User: A leucine sits among the charged and polar residues of the site this nanobody faces on MESH1, a guanosine-3',5'-bis(diphosphate) 3'-pyrophosphohydrolase.

Target: MGSEVAQVLEAADFAARKHRWQRRKDPEETPYINHPIGVARILTREAGITDIVVLQAALLHDTVEDTNTTLDEVELHFGAQVRHLVEEVTDDKTLPKLERKRLQVEQAPNSSLGAKLVKLADKLYNLRDLNRSTPKGWSEHRVQEYFQWAAQVVRGLQGTNQQLEEALKKLFEDRGLTL

Starting nanobody: QVQLQESGGGLVAAGGSLRLSCAASGNDFEDYAMGWYRQAPGKERELVASIISPDNINYADSVKGRFTISRDNAKNTVYLAMASLKPEDTAVYYCAAAEIDTGYGRRPGKPPKIYWGQGTQVTVSS

This is the structural model for those sequences.
Amino acid sequence: MGSEVAQVLEAADFAARKHRWQRRKDPEETPYINHPIGVARILTREAGITDIVVLQAALLHDTVEDTNTTLDEVELHFGAQVRHLVEEVTDDKTLPKLERKRLQVEQAPNSSLGAKLVKLADKLYNLRDLNRSTPKGWSEHRVQEYFQWAAQVVRGLQGTNQQLEEALKKLFEDRGLTL
Amino acid sequence: QVQLQESGGGLVAAGGSLRLSCAASGNDFEDYAMGWYRQAPGKERELVASIISPDNINYADSVKGRFTISRDNAKNTVYLAMASLKPEDTAVYYCAAAEIDTGYGRRPGKPPKIYWGQGTQVTVSS
């Protein structure tokens, strides 16, 4: 039965359409869709995750935050479980950036298991991206600040998935940071 | 734009069955995600079931095994077959549709729109 494959592909197609005009902050302006696909791929390939609710949430995790998508739209397309996970991993963009970053640290330990998995994979993807290519206009100091903040978030997510946590620990140690 | 019209609601005894229908007007019905929501007095509206295709169906936990959503694209109609009805299923049932964003070549801008029917009352008597 290919139902689960169809469900994952439906989420990927939705995300690709929603992110179609968006680019990452790297100097090459990589299509944004590479990020949610890469996060889902980290979950399957590196963390051994096969739960399609988690994988769909990973594919959709930036749609409400970064596009005109609403949580009601996610629910109608993908059901209440996916809606709730996406909600857990969506920042409130009406708040200042500093407050949003503080809330990610505060909320991390109380996230559901699925949300913790998505958050870990998201941080792993982004930190690897920062090591590969510095975002346009960022100093090395700002890159280091991002790693410091990410370590604070990841500390609250520990105990979730050993493979993801070991990969993140190595990235932090290379930057002089300890979980 | 799409217009949605529900039918099939009514009064039914506990343990009974009803079949709700939602007729959609407009083009390209197959490009809509379709769903049924319900709202009991004093409660928030909740998703009951949604369908994109036979391989993409979602149900609320409270109705799994009792309700079946289906669609007939030739008739531009979505159905909710409700069996083993309980008094707690009493609510106004709303049909909903959301167009899949087909906007390659279009500019991002307007929020996606969810279209709603007028609602049909289902009352389950004990």
């Amino acid at each position: 039965m290919g139902s689960e494959v169809a469900q994952v592909l439906e989420a990927a197609d939705f995300a690709a359409r929603k992110h179609r005009w968006q680019r990452r902050k790297d100097p090459e302006e990589t299509p944004y869709i590479n990020h949610p696909i890469g996060v889902a791929r980290i979950l399957t390939r590196e963390a051994g995750i096969t739960d399609i609710v988690v994988l769909q949430a990973a594919l959709l995790h930036d749609t409400v935050e970064d596009t005109n998508t609403t949580l009601d739209e996610v629910e109608l397309h993908f059901g209440a479980q996916v809606r709730h996970l996406v909600e857990e991993v969506t920042d409130d963009k009406t708040l200042p950036k500093l407050e949003r970053k503080r809330l990610q640290v505060e909320q991390a330990p109380n996230s559901s298991l699925g949300a913790k998995l998505v958050k870990l994979a998201d941080k792993l993807y982004n930190l690897r991206d920062l090591n590969r290519s510095t975002p346009k206009g960022w100093s090395e100091h700002r890159v280091q600040e991002y790693f410091q903040w990410a370590a604070q978030v990841v500390r609250g997510l520990q105990g979730t998935n050993q493979q993801l946590e070991e990969a993140l620990k190595k990235l932090f140690e290379d930057r002089g940071l300890t979980l | 734009q799409v217009q949605l019209q529900e039918s099939g609601g009514g009064l039914v005894a506990a343990g009974g069955s009803l079949r709700l229908s939602c007729a959609a007007s407009g083009n390209d019905f197959e490009d809509y995600a379709m769903g049924w929501y319900r709202q009991a007095p004093g409660k928030e509206r909740e998703l009951v079931a949604s369908i994109i295709s036979p391989d993409n169906i979602n149900y609320a936990d409270s109705v799994k095994g009792r309700f079946t959503i289906s669609r007939d694209n030739a008739k531009n109609t979505v159905y909710l077959a409700m069996a083993s009805l309980k008094p707690e299923d009493t609510a106004v049932y709303y049909c909903a549709a959301a167009e899949i964003d087909t906007g390659y070549g279009r500019r991002p801008g307007k929020p996606p729109k969810i279209y709603w029917g007028q609602g049909t009352q289902v009352t389950v008597s004990s």

How should I read the comparisons?

Reply: All structures and binding effects here are computed, not measured. Each design is compared with the parent, the best so far. Substitutions are always in the binder, and numbering runs sequentially along each chain.

User: Gly109 in CDR3 has no steady target contact. Is the Gly109→Asn design a stronger binder than the parent?

Reply: No, it is predicted to be equivalent, so the parent stays. Asparagine finds no lasting partner either.

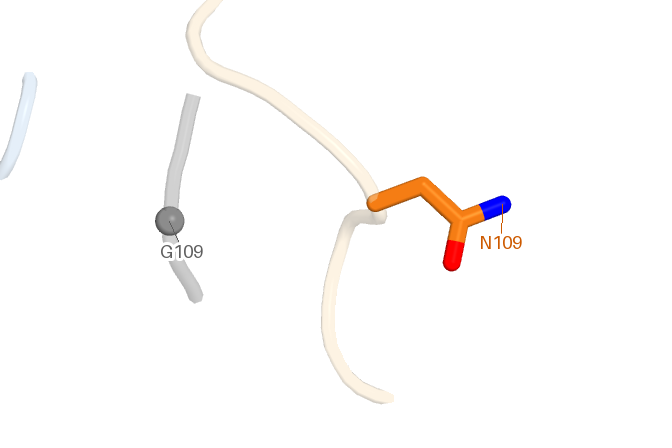
Gly109→Asn, with no target residue close enough to draw; close-ups show old side chains in gray, new ones in orange and target residues in blue. In every panel, a dashed line is a polar contact in that particular model; the text counts only contacts that most of the models share.

User: Ala98 in CDR3 grazes target Leu76 and His77. True or false: Ala98→Val would outperform the parent.

Reply: True, by a large predicted margin, and it becomes the parent. Val98 and framework Tyr37 now rest against target Leu76, although binder contacts with target His77 and Glu10 are lost. The two extra methyl groups probably fill space beside the hydrophobic leucine.

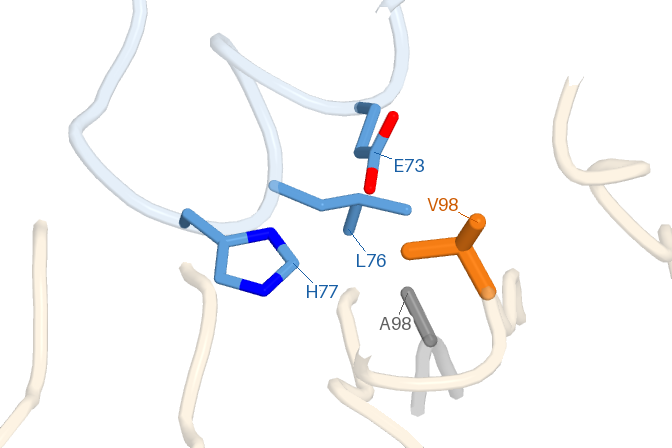
Ala98→Val with target Glu73, Leu76 and His77.

User: Gly35 in CDR1 brushes target Leu76, and Asp55 in CDR2 brushes target Gly2. Is Gly35→Asp + Asp55→Ser a weaker or stronger partner?

Reply: Much weaker, the predictions suggest, and it is dropped. No reliable binding pose emerges. Burying a carboxylate beside the leucine could be costly, but neither substitution is tested alone.

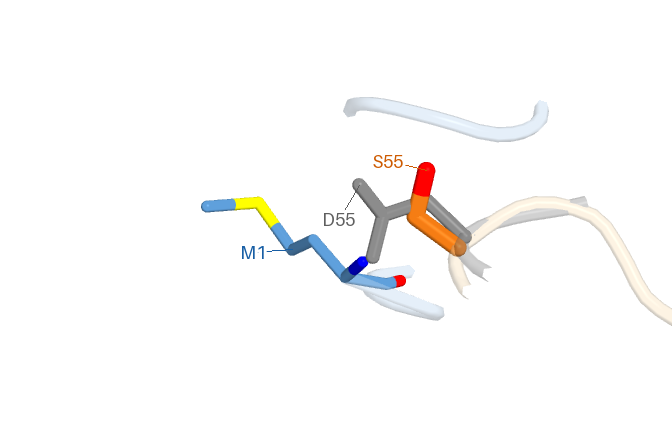
Asp55→Ser, overlaid on the parent's pose, with target Met1.

User: Asn56 in CDR2 lightly touches target Glu10 and His77. Is Asn56→Leu an improvement?

Reply: Yes, a predicted improvement, and it is carried forward. Leu56 lies against target Ala6, Gln7 and Glu10, and binder Ala33 and Ile52 regain their contacts with target His77 and Glu10. Leucine likely covers the helix's nonpolar carbons better than an amide does, outweighing some polar contacts lost elsewhere.

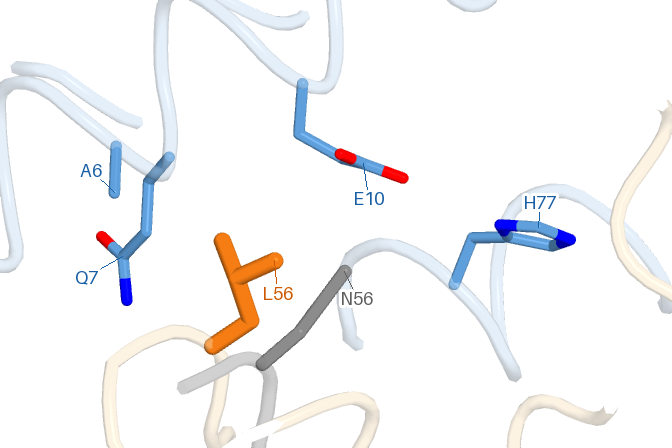
Asn56→Leu with target Ala6, Gln7, Glu10 and His77.

User: Asp55 now has a backbone hydrogen bond with target Ser3, and CDR3's Gly103 has one with target Arg20. Does Asp55→Leu + Gly103→Arg bind more strongly?

Reply: Yes, it is modelled as stronger and becomes the parent. Leu55 nestles against target Ser3 and Ala6, while binder Tyr104 and Gly109 gain contacts with target Arg17 and Asn68, respectively. Arg103 sits near target Arg20, where like charges should repel. The added nonpolar contact may explain the gain, but the credit cannot be divided.

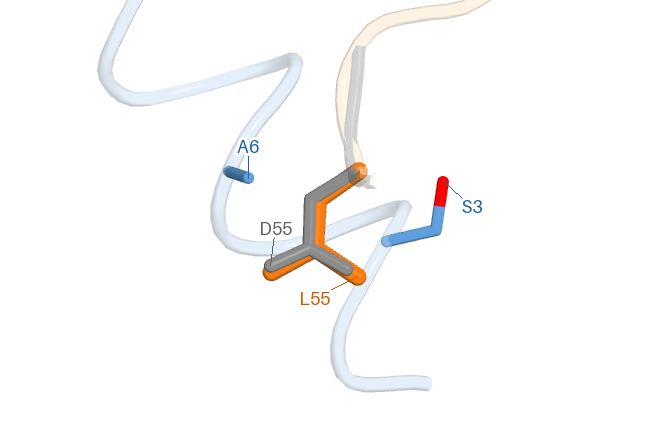
Asp55→Leu with target Ser3 and Ala6.

User: In CDR3, Gly105 skims target Arg20 and Trp21, and Pro112 leans on target Glu73. True or false: Gly105→Ser + Pro112→Ala would outperform the parent.

Reply: False, the two are expected to tie, so the parent stays. Ser105 makes a backbone hydrogen bond with target Arg20, and Ala112 still reaches target Glu73.

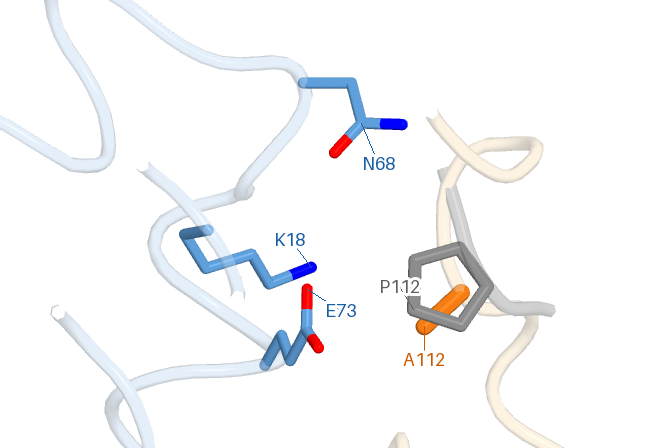
Pro112→Ala with target Lys18, Asn68 and Glu73.

User: Is Gly105→Ser alone, at that same light contact, weaker or stronger?

Reply: Neither, as predicted, and it is not kept. The hydrogen bond reappears, perhaps merely replacing one with water. Together, the two ties suggest that the ring of binder Pro112 is dispensable.

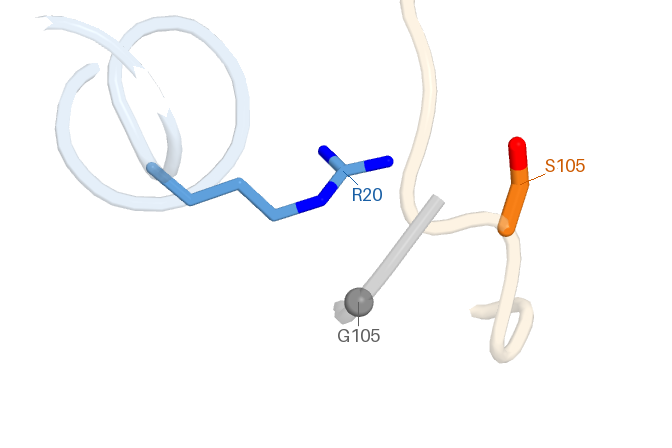
Gly105→Ser, with the parent overlaid on the new pose, beside target Arg20.

User: In CDR2, Leu55 covers target Ser3 and Ala6, while Ile57 just reaches target Gln7. Is Leu55→Met + Ile57→Met an improvement?

Reply: No, it is computed to be on par, and the parent stands. Met55 shifts toward target Gly2 and Ser3, making a backbone hydrogen bond with the latter, while Met57 remains peripheral. This edge seems to accept another flexible nonpolar side chain.

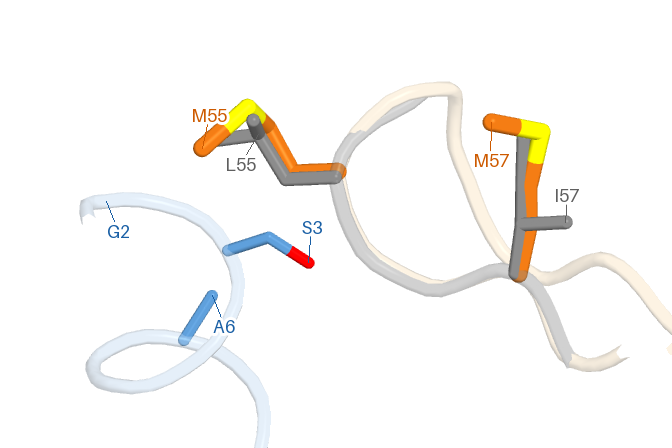
Leu55→Met + Ile57→Met with target Gly2, Ser3 and Ala6.

User: Ala96, at the base of CDR3, grazes target Leu76. Is Ala96→Gln a stronger binder?

Reply: No, it is predicted to be far weaker and is discarded. Gln96 does press against the leucine, but binder Asp101, Arg106 and Ile114 lose contacts with target Arg20, Trp21 and Asp72, respectively. The longer side chain may crowd the center and displace CDR3.

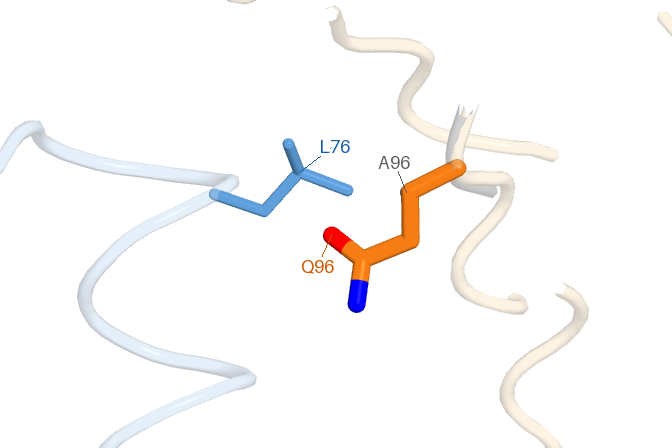
Ala96→Gln with target Leu76.

User: Val98 rests on target Leu76. True or false: Val98→Trp would outperform the parent.

Reply: False, it is expected to underperform badly and is set aside. No dependable pose is found. A space that suits valine better than alanine is probably too small for an indole ring.

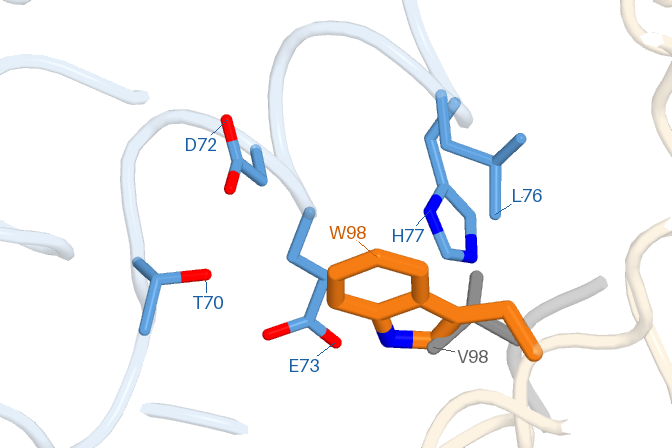
Val98→Trp with target Glu73, Leu76, His77 and nearby residues.

User: Tyr104 in CDR3 lies against target Arg17. Is Tyr104→Gln weaker or stronger?

Reply: Apparently neither in the predictions, so tyrosine stays. Gln104 hardly reaches the arginine, which suggests that the aromatic contact contributes little.

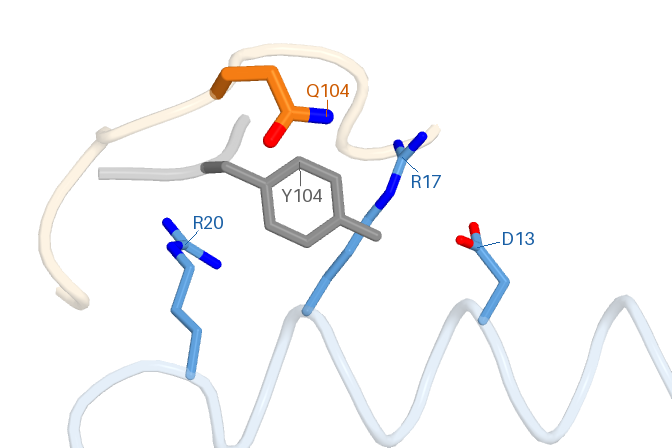
Tyr104→Gln with target Asp13, Arg17 and Arg20.

User: Ala96 brushes target Leu76, and Gly105 brushes target Arg20 and Trp21. Is Ala96→Met + Gly105→Ile an improvement?

Reply: No, it is a large predicted step backward and is dropped. Met96 meets the leucine and Ile105 skims target Arg20, while binder contacts with target Ala6, Glu10 and Trp21 are lost. Since both glutamine and methionine at 96 accompany losses, bulk there is the likely problem, though Ile105 may contribute.

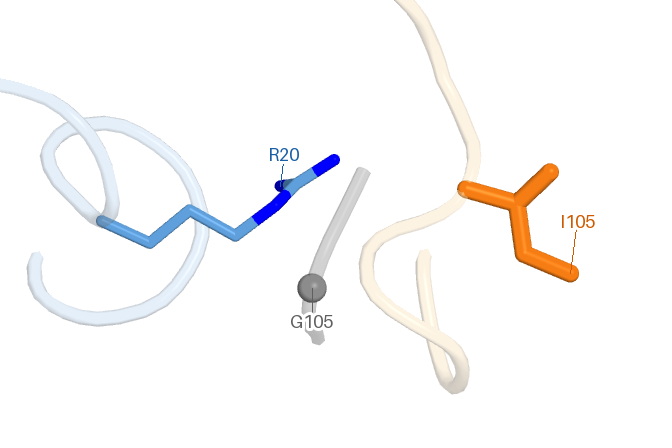
Gly105→Ile, with the parent overlaid on the new pose, beside target Arg20.

User: CDR2's Ile52 sits against target Glu10 and His77, and CDR3's Arg106 has backbone hydrogen bonds with target Arg20 and Trp21. Does Ile52→Leu + Arg106→Ile bind more strongly?

Reply: No, it is modelled as weaker, so the parent remains. Both new residues keep the same contacts, which leaves the loss unexplained.

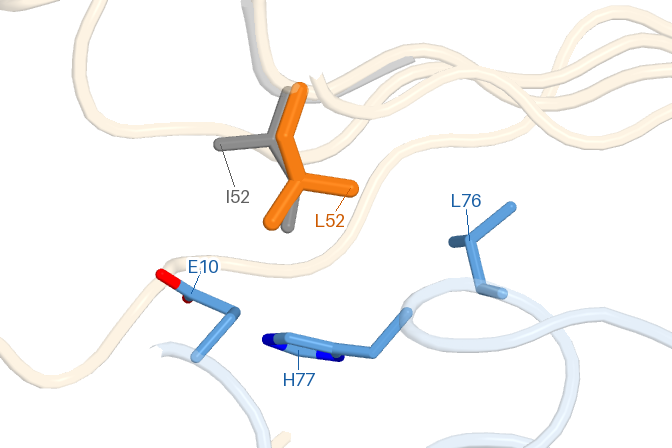
Ile52→Leu with target Glu10, Leu76 and His77.

User: Ser50 in CDR2 touches target Leu76 and hydrogen-bonds to its backbone, while CDR3's Ala97 grazes the same leucine. True or false: Ser50→Leu + Ala97→Tyr would outperform the parent.

Reply: False, it is predicted to fall far short and is discarded. It yields no trustworthy pose. Leu50 lacks the hydrogen-bonding hydroxyl, and both substitutions add bulk, so either could be responsible.

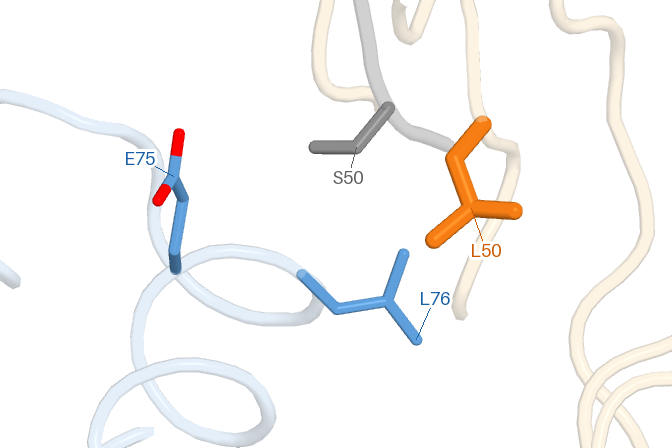
Ser50→Leu with target Glu75 and Leu76.

User: Leu55 contacts target Ser3 and Ala6, and Val98 contacts target Leu76. Is Leu55→Phe + Val98→Ala weaker or stronger?

Reply: Much weaker, by the computation, and it is not kept. Phe55 makes a backbone-to-backbone hydrogen bond with target Ser3, Ala98 only brushes target Leu76 and His77, and CDR3 loses hydrogen bonds to target Arg17 and Asn68. Given valine's earlier gain, its removal probably explains much of this; phenylalanine's own effect is unknown.

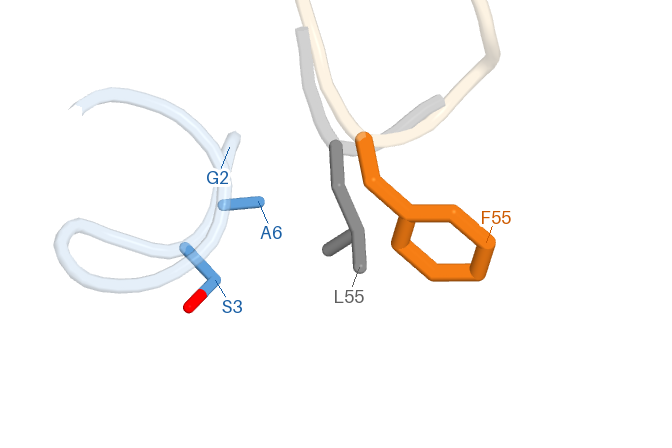
Leu55→Phe with target Gly2, Ser3 and Ala6.

User: Gly35 lies just within reach of target Leu76, and Leu55 rests on target Ser3 and Ala6. Is Gly35→Leu + Leu55→Glu an improvement?

Reply: No, it is a large predicted setback, and the parent stays. No convincing pose forms. Both designs that enlarge Gly35 fare this way, suggesting there is little room, but both also alter position 55.

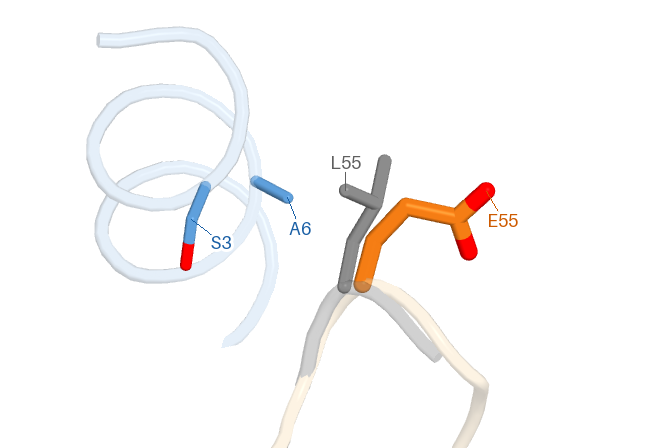
Leu55→Glu, overlaid on the parent's pose, with target Ser3 and Ala6.

User: Which design is best overall?

Reply: The one carrying Asp55→Leu + Asn56→Leu + Ala98→Val + Gly103→Arg. It is predicted to bind far better than the start, with a confidently modelled interface.

Final nanobody: QVQLQESGGGLVAAGGSLRLSCAASGNDFEDYAMGWYRQAPGKERELVASIISPLLINYADSVKGRFTISRDNAKNTVYLAMASLKPEDTAVYYCAAVEIDTRYGRRPGKPPKIYWGQGTQVTVSS

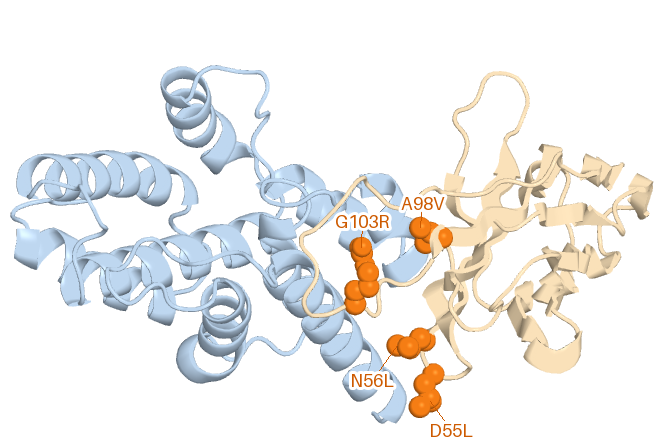
The final complex, with the target pale blue, the binder pale orange and side chains that differ from the start as orange spheres.

User: What does this target want from a binder?

Reply: The predictions favor a close fit around target Leu76: a modest hydrophobic side chain, valine, at binder position 98, alongside Tyr37 and Ser50. On the target helix running through Ser3, Ala6 and Glu10, they favor leucine at binder 56 and leucine or methionine at 55, with Ile52 retained nearby.

CDR3 meets target Arg17, Arg20, Trp21 and Asn68 largely through backbone hydrogen bonds, plus a salt bridge from binder Asp101 to target Arg20. Binder positions 104, 105, 109 and 112 tolerate some change without predicted gain.

Above all, the predictions argue against crowding target Leu76. Avoid tryptophan at binder 98 and long side chains at 96, and, on the less certain evidence of paired substitutions, keep 35, 50 and 97 small.